Mutating a nanobody against a Chlorella dynein light chain

The target is a dynein light chain from the Chlorella clade, or possibly one domain of it: MAKYPLVAASDCSVDVKQDVVDVCVTACERHGADVEKCTQTIKEALDKRWGGPWHVVVGRAFAFEITHECKHFLHIFVGGTTGVLVWKL

The starting binder is a nanobody (VHH) of 121 residues: QVQLVESGGRLVQTGGSLRLSCAASGDTSRTEFYGWFRQAPGKEREFVAAISRSGGSTYYADSVAGRFTISRDNAKNTVALQMNSLKPEDTAIYYCAAIVKIREYLHRLYWGQGTQVTVSS

Backbone model:
């Protein structure tokens, strides 16, 4: 049974959130354990779709404190153990 | 500032149960996420379970799904992890984490100090 991702936190509008979630899930499914390619794929897609610059972190566990453009922040868990953090600034 | 304090970690036998609690204090009004992570000796810290701000969405690592339950207690500032059917592999320091919206343009993840869980055979 496919595991549904969890958006841990976001201030994105509904349309932006849906698209960002799709981008993150698709990249993580495509690249699996290759987090470097996953990170690069997500950034390229977000910069293209929503304008840049976006910033992306992918990892199992990390702390963060980030300043971001309002309505352009999202943190999500996918694939059981993978955290993805994206923001625009 | 937000402070997170875990409690409840102890030695238990394989097959046993244990309930961890995480108390959040400080300015918690803008907390958006609570999660549990763990770190076994010599391993990277890994995700265990998460619960949304509203409590309506939960998410579990495959290794604990069906055995662990994350919940918010009746008080909004407390998160619990009910751990059943414990295995030696669950031995780790368990950390609470929270994401807080400090300002409209600033988010921060906070970590607690951890509580030790040891599962003996």
């Amino acid at each position: 049974m496919a595991k549904y991702p969890l958006v841990a936190a976001s201030d994105c509008s509904v349309d932006v959130k849906q698209d960002v979630v799709d981008v993150c899930v698709t990249a993580c499914e495509r690249h699996g354990a290759d987090v470097e390619k996953c990170t690069q794929t997500i950034k390229e897609a977000l910069d293209k779709r929503w304008g840049g610059p976006w910033h992306v972190v992918v990892g199992r566990a990390f702390a963060f404190e980030i300043t971001h453009e309002c309505k352009h922040f999202l943190h999500i868990f996918v694939g059981g153990t993978t955290g993805v953090l994206v923001w625009k600034l | 500032q937000v402070q997170l304090v875990e409690s409840g970690g102890r030695l238990v036998q394989t097959g046993g149960s244990l309930r961890l609690s995480c108390a959040a204090s400080g300015d918690t009004s803008r907390t958006e996420f609570y999660g549990w992570f763990r770190q076994a000796p010599g391993k990277e810290r890994e995700f265990v379970a998460a619960i949304s701000r509203s409590g309506g969405s939960t998410y579990y690592a495959d290794s604990v799904a069906g055995r662990f339950t994350i919940s918010r207690d009746n008080a909004k500032n407390t998160v619990a992890l009910q751990m059943n059917s414990l295995k030696p592999e669950d031995t780790a320091i368990y950390y609470c984490a929270a994401i807080v919206k400090i300002r409209e343009y600033l988010h921060r993840l906070y970590w607690g100090q951890g509580t030790q869980v040891t599962v003996s055979s």

At the site, the binder's CDR3 loop runs along the target strand from Phe64 to Ile66 and on to His68, forming backbone hydrogen bonds. CDR1, CDR2 and the framework cover a neighbouring, largely nonpolar patch around the target's Leu6, Ala8, Ala9 and Phe77. Salt bridges reach the target's Lys3, Arg60 and Glu65.

Residues are numbered sequentially along each chain, without an antibody numbering scheme. Every structure and binding change here is a computed prediction, not a laboratory observation. Each design mutates the template, meaning the best binder so far, and is compared with it.

Design 1. Is the Glu104→Lys, Leu106→Tyr variant predicted to enhance binding to the target? Result: No, predicted binding falls sharply, and no reliable complex emerges. In the template's CDR3, Glu104 only grazes the target's Asp11, His68 and Cys70, while Leu106 rests against its Glu65 and Ile66. One mutation reverses a charge and the other puts a bulky ring beside the paired backbones. Either could unsettle the loop, but their effects cannot be separated. The starting binder remains the template.

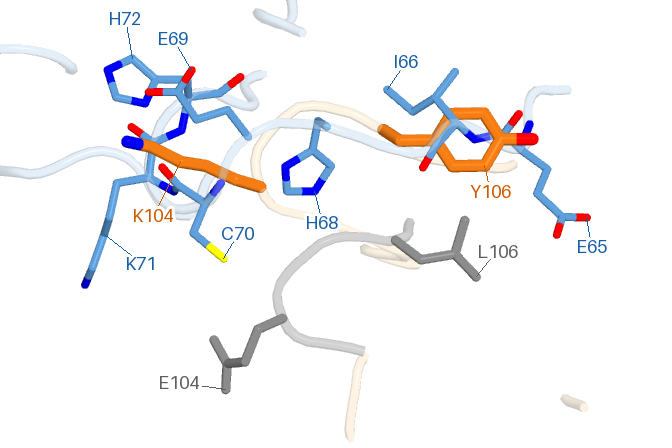
Leu106→Tyr and Glu104→Lys, laid onto the template's pose near the target's Glu65, Ile66, His68 and Cys70, with old side chains gray, new ones orange and target residues blue. The close-ups each come from a single predicted structure, whose polar contacts are dashed; the description keeps to bonds found in a majority of the models.

Design 2. Are Tyr59→Phe and Arg108→Leu worth making together? Result: Probably not; binding is predicted to fall steeply, with no dependable placement on the target. The binder's Tyr59, in CDR2, touches the target's Lys3, Leu6 and Phe77 and hydrogen-bonds to the backbone of its Gly80. Arg108, in CDR3, forms a salt bridge with the target's Glu65. Phenylalanine lacks the hydroxyl and leucine lacks the charge, so either loss could be responsible. Neither mutation is kept.

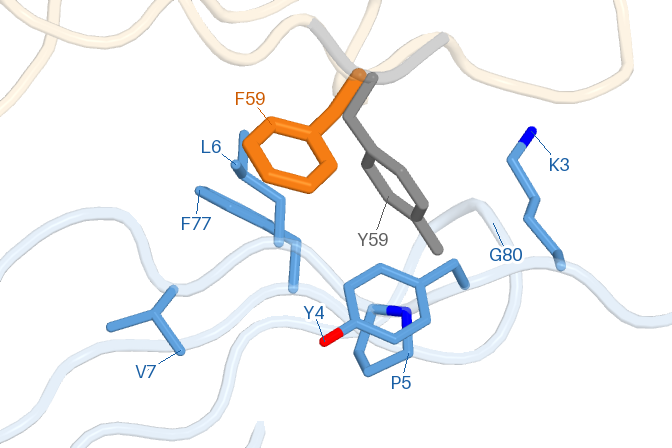
Tyr59→Phe, laid onto the template's pose beside the target's Lys3, Leu6, Phe77 and Gly80.

Design 3. Is predicted binding impaired by Phe33→Ser? Result: Not at all; it is enhanced. The CDR1 phenylalanine lies against the target's Ala8 and Phe77. Serine still touches Ala8 and adds a hydrogen bond to its backbone. Elsewhere, the binder's Ala50 now meets Phe77, and its Tyr59 reaches the target's Tyr4. A small polar side chain seems to suit this spot, satisfying an exposed backbone group and perhaps letting CDR2 settle closer. This design becomes the template.

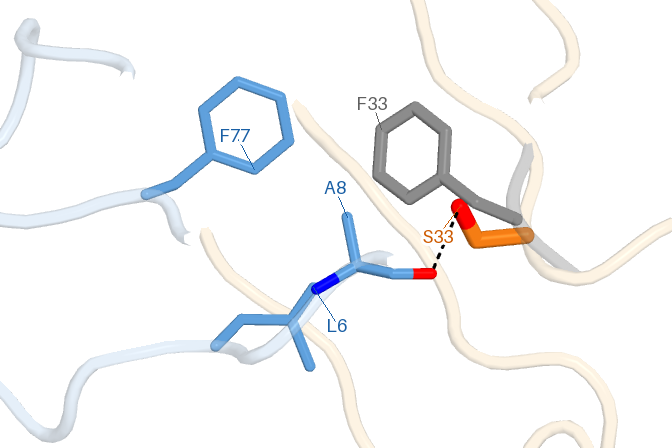
Phe33→Ser beside the target's Leu6, Ala8 and Phe77.

Design 4. Does combining Glu32→Ile with Tyr59→Phe enhance predicted binding? Result: No, it greatly reduces it, leaving the binding mode unresolved. Glu32, in CDR1, touches the target's Ala9. The binder's Tyr59 now nestles among the target's Tyr4, Pro5, Leu6, Phe77 and Val78, with hydrogen bonds to the backbone of Gly79 and Gly80. Phe59 also features in the large drop of design 2, which casts suspicion on the missing hydroxyl, although a second mutation clouds both cases. The template is unchanged.

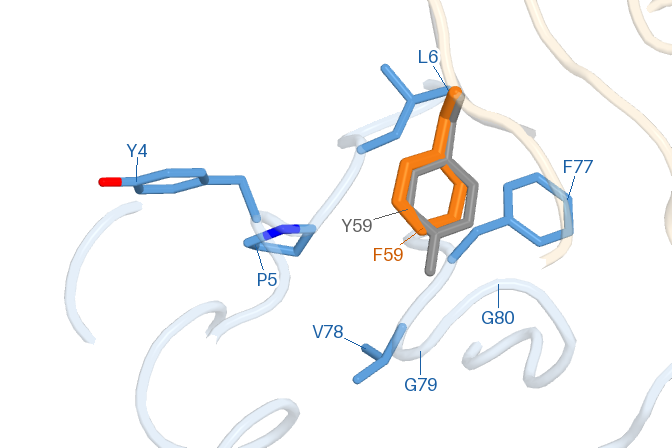
Tyr59→Phe among the target's Tyr4, Pro5, Leu6, Phe77, Gly79 and Gly80.

Design 5. What about Glu104→Leu with Tyr105→Phe: is the pair worth it? Result: Probably not; a large loss of binding is predicted, and the model finds no convincing complex. The binder's Glu104 hardly engages the target, and its Tyr105 holds the target's His68 through a backbone hydrogen bond that phenylalanine could also make. These contacts do not explain the loss. Stripping polar groups from this part of CDR3 may alter the loop's shape. Both mutations are dropped.

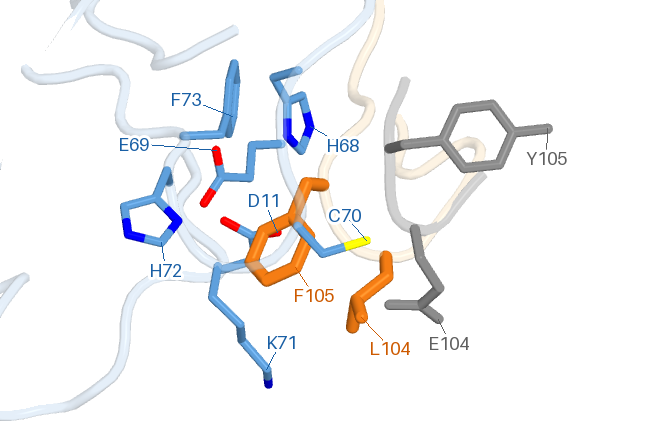
Tyr105→Phe and Glu104→Leu, laid onto the template's pose near the target's Asp11, His68, Cys70 and Phe73.

Design 6. Do Tyr105→Asn and Leu109→Phe impair predicted binding? Result: Not at all; it is greatly enhanced. The contact partners stay the same. Asn105 keeps the backbone bond to the target's His68. Phe109, like the leucine before it, lies against the target's Ala63 and Phe64 and pairs with the Phe64 backbone. The aromatic ring may cover that nonpolar surface more fully, and asparagine may suit the bend of CDR3, but neither can be credited alone. Both pass into the new template.

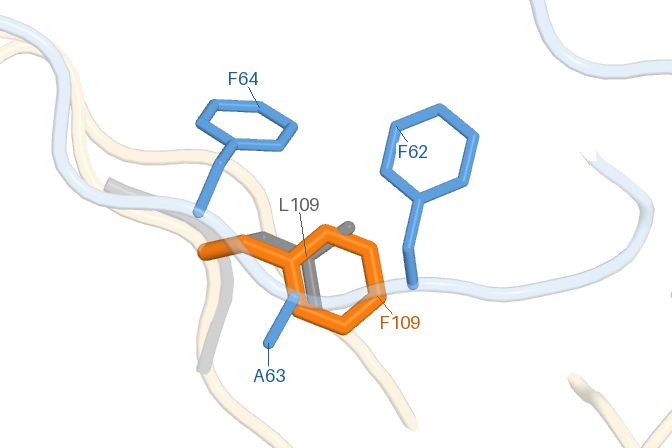
Leu109→Phe beside the target's Phe62, Ala63 and Phe64.

Design 7. Is the Leu106→Val variant expected to bind the target more strongly? Result: No, predicted binding is essentially unaltered. The binder's leucine spans the target's Glu65, Ile66 and Thr67, whereas the shorter valine reaches only Thr67. Meanwhile, the binder's Glu32 gains a hydrogen bond to the backbone of the target's Ser10. Either that compensates or leucine's extra reach contributes little. The template keeps Leu106.

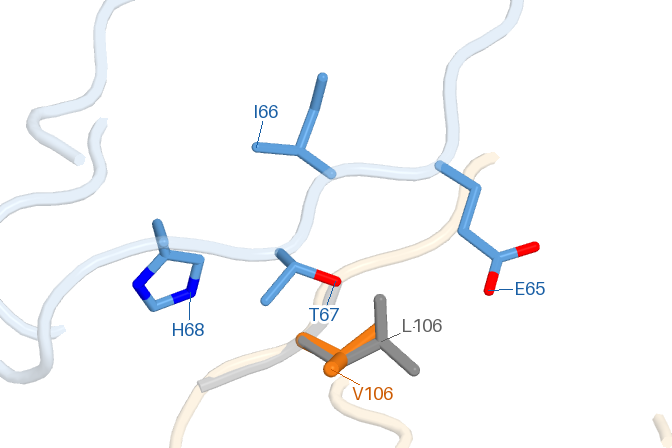
Leu106→Val beside the target's Glu65, Ile66, Thr67 and His68.

Design 8. Would Tyr59→Trp with Asn105→Pro be worthwhile? Result: Probably not; binding is predicted to drop heavily, and the binder cannot be placed with confidence. Tryptophan is larger than tyrosine and has no hydroxyl to offer the target's Gly79 and Gly80. Proline restricts the backbone and removes its amide hydrogen, just where the binder's Asn105 pairs with the target's His68. Either could be disruptive, and neither is carried forward.

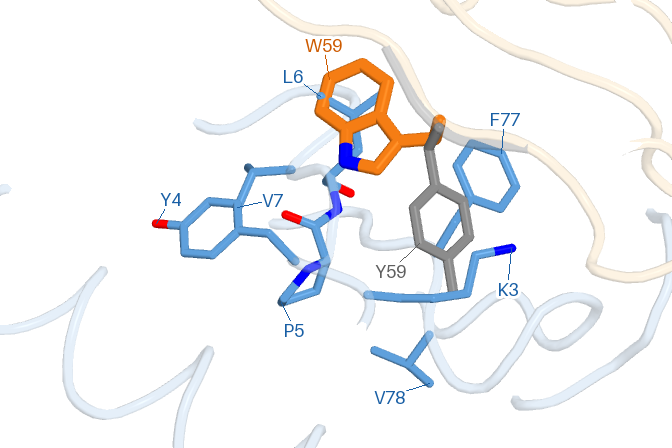
Tyr59→Trp, laid onto the template's pose near the target's Lys3, Tyr4, Pro5, Leu6 and Phe77.

Design 9. Is binding expected to be impaired by Arg108→Lys? Result: Yes, severely, and no trustworthy complex is predicted. The binder's arginine both lies along the target's Glu65 and forms a salt bridge with it. Lysine preserves the charge, so charge alone appears insufficient. Arginine's longer reach and flat guanidinium group, which can engage both carboxylate oxygens, are the likely difference. Arg108 stays.

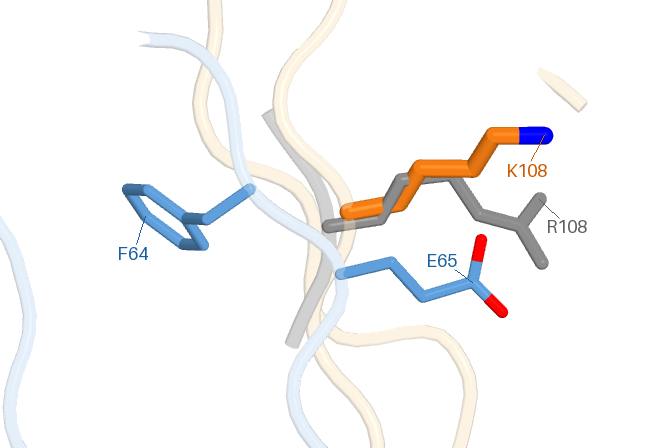
Arg108→Lys, laid onto the template's pose beside the target's Phe64 and Glu65.

Design 10. Does Leu106→Ser enhance predicted binding to the target? Result: No, it stays about the same. Serine trades leucine's contacts with the target's Glu65, Ile66 and Thr67 for a hydrogen bond to the Ile66 backbone. The bond between the binder's Glu32 and the target's Ser10 appears again. With leucine, valine and serine performing alike, position 106 seems not to need a hydrophobic side chain. The template is retained.

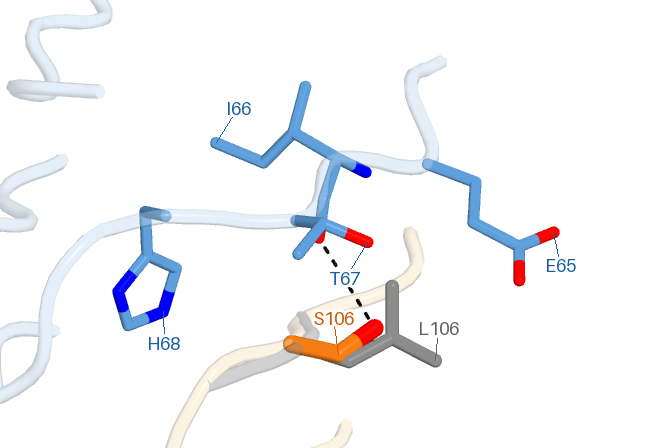
Leu106→Ser beside the target's Glu65, Ile66, Thr67 and His68.

Design 11. Is there a case for Ser52→Phe together with Tyr59→Lys? Result: Probably not; binding is predicted to fall. In CDR2, Ser52 has no lasting target contact, and Phe52 gains one with the target's Ala8. Lys59 hydrogen-bonds to the backbone of the target's Tyr4 and Gly79 and still touches Leu6 and Phe77, but loses Lys3, Pro5, Val78 and Gly80. The binder's Trp111 also leaves the target's Ala63. A flexible chain probably fills this site less well than a ring, though Phe52 may share the blame. Neither mutation is adopted.

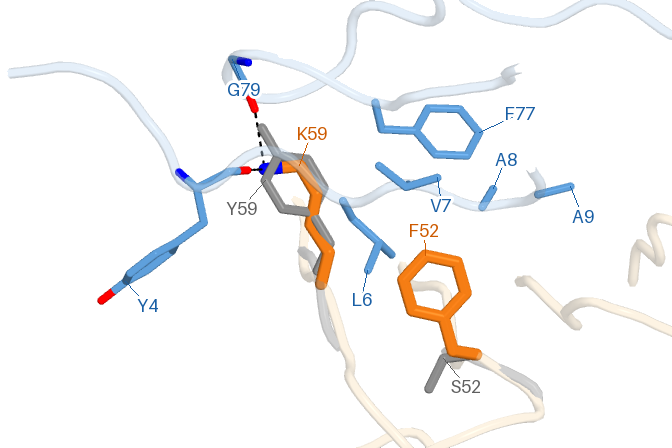
Tyr59→Lys and Ser52→Phe near the target's Tyr4, Leu6, Ala8, Phe77 and Gly79.

Design 12. Does His107→Met impair predicted binding? Result: No, it is roughly preserved. Methionine keeps this CDR3 position's backbone pairing with the target's Ile66 and its contact with Phe73, but loses the hydrogen bond to His68. The binder's Phe47 and Trp111 pick up contacts with the target's Thr81 and Phe62, respectively. The histidine's hydrogen bond thus looks dispensable, or is offset by those gains. His107 remains in the template.

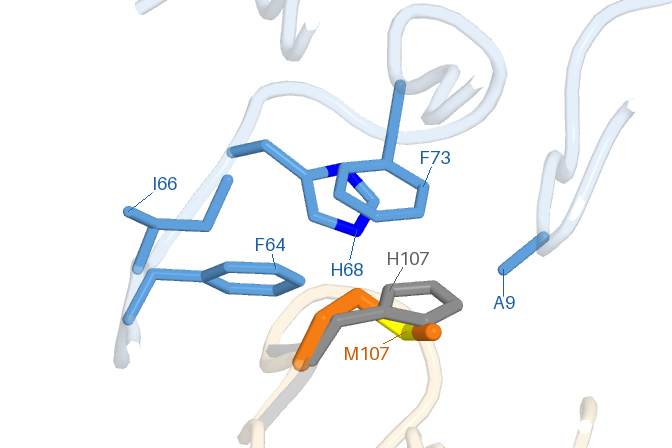
His107→Met near the target's Ile66, His68 and Phe73.

Design 13. Is the Arg108→Glu, Phe109→Leu variant predicted to enhance binding? Result: No, a large reduction is predicted, and the binder docks differently. Glu108 leaves the target's Glu65 for a salt bridge with Lys17 and a contact with Val7. Leu109 leaves the target's Ala63 and Phe64 for Leu6, Ala8 and Phe77, pairing with the Val7 backbone. Since earlier templates hold the original pose with Leu109, repulsion between Glu108 and the target's Glu65 is the likelier cause of the move, though this pair cannot prove it. The template stands.

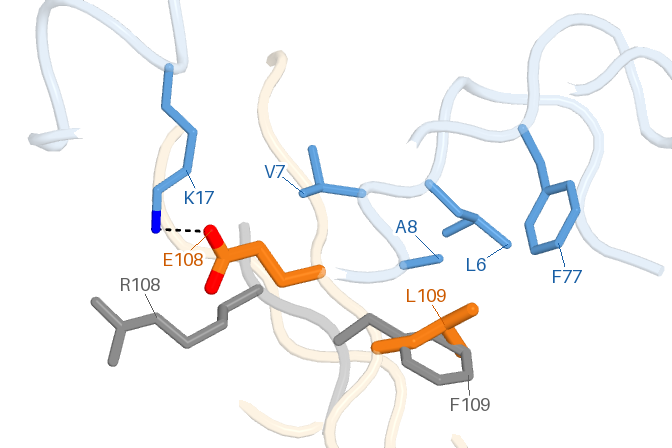
Phe109→Leu and Arg108→Glu near the target's Leu6, Val7, Ala8, Lys17 and Phe77, with the old binder laid onto the variant's pose.

Design 14. Consider Gly55→Asp with Leu106→Val: are they worth it? Result: Probably, yes. A gain in binding is predicted. As in design 7, Val106 touches only the target's Thr67, and the binder's Glu32 bonds to the target's Ser10 backbone. Valine alone makes no clear difference on this same template, so the gain points to Asp55, by itself or in combination. Yet neither glycine nor aspartate at this CDR2 position makes a stable target contact, so the contacts leave the gain unexplained. Both mutations enter the template.

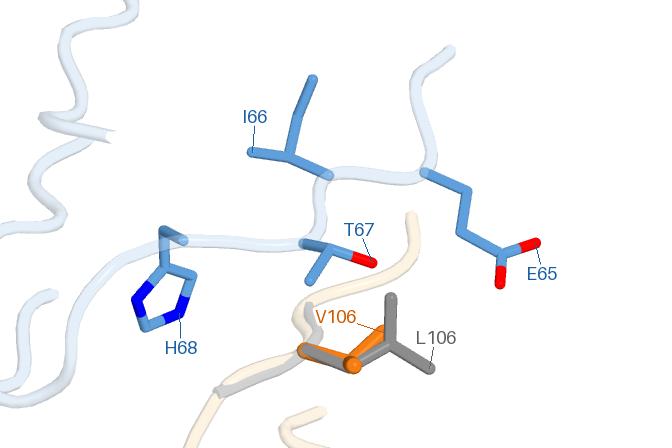
Leu106→Val alongside the target's Glu65, Ile66, Thr67 and His68.

Design 15. Is predicted binding impaired by Ser52→Gln? Result: No, it holds about level. The binder's Ser52 just brushes the target's Leu6, while the longer glutamine reaches the Val7 backbone and hydrogen-bonds to it. However, the binder's Ile99 loses contact with the target's Ala9. The changes may cancel, or the new bond may merely replace one to water. Ser52 is kept.

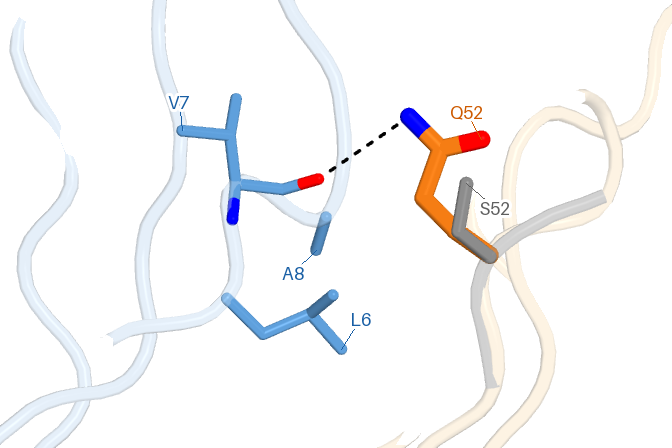
Ser52→Gln beside the target's Leu6, Val7 and Ala8.

Design 16. Does the Tyr59→Trp variant enhance predicted binding? Result: No, it reduces it. Tryptophan lies against the target's Tyr4, Pro5 and Leu6, but gives up Lys3, Phe77, Val78 and the backbone bonds to Gly79 and Gly80. The binder's Ala50 also loses the target's Phe77, although its Trp111 gains Phe62. The larger ring apparently cannot sit as tyrosine does. The milder loss than in design 8 suggests that Pro105 adds harm there, though the templates differ. Tyr59 stays.

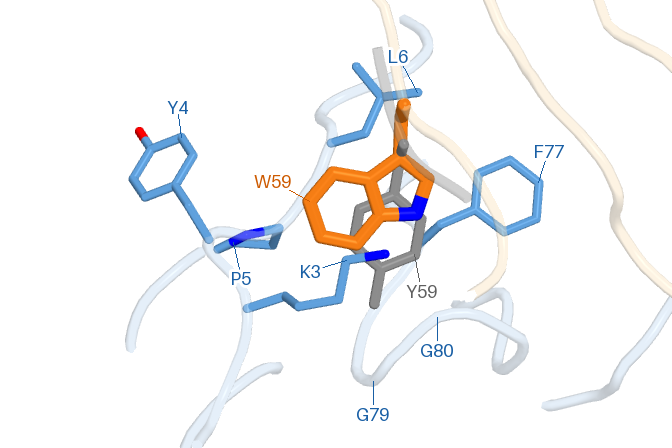
Tyr59→Trp among the target's Tyr4, Pro5, Leu6, Phe77, Gly79 and Gly80.

The best overall is design 14, which carries Phe33→Ser, Gly55→Asp, Tyr105→Asn, Leu106→Val and Leu109→Phe. Its interface is modelled with confidence, and it is predicted to bind far better than the starting nanobody.

Its sequence is: QVQLVESGGRLVQTGGSLRLSCAASGDTSRTESYGWFRQAPGKEREFVAAISRSDGSTYYADSVAGRFTISRDNAKNTVALQMNSLKPEDTAIYYCAAIVKIRENVHRFYWGQGTQVTVSS

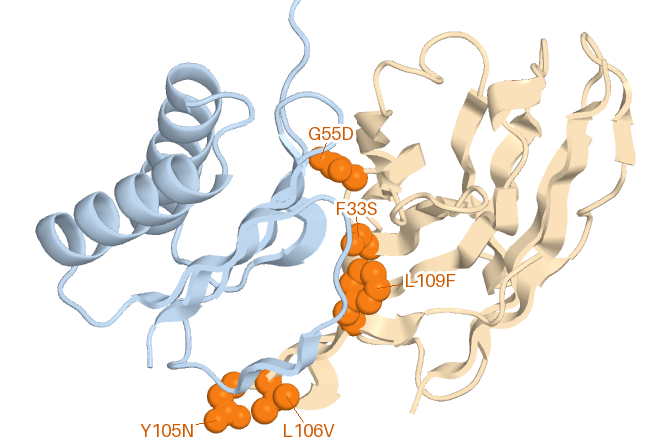
The whole final complex, with the target pale blue, the binder pale orange and the side chains that differ from the start shown as orange spheres.

What does this target want from a binder? The predictions favor a CDR3 whose backbone, at positions 105, 107 and 109, pairs with the target's His68, Ile66 and Phe64. Along that stretch they favor arginine at 108 opposite the target's Glu65, and Asn105 together with an aromatic Phe109. Position 106 accepts leucine, valine or serine, and 107 accepts histidine or methionine.

On the neighbouring patch, they favor tyrosine at binder position 59, with its ring against the target's Leu6 and Phe77 and its hydroxyl available to the backbone of Gly79 and Gly80. A small polar serine at 33 suits the target's Ala8, and Asp55 appears helpful alongside Val106 despite making no lasting contact. The binder's framework contacts with the target's Phe77, Arg60 and Lys3 persist from start to finish, but are never tested by mutation.

The predictions argue most directly against lysine at 108 and tryptophan at 59, and every other replacement at those positions also comes with a loss. Changing Glu104, or introducing Ile32, Phe52, Phe105, Pro105 or Tyr106, calls for caution, though the evidence there comes only from paired mutations.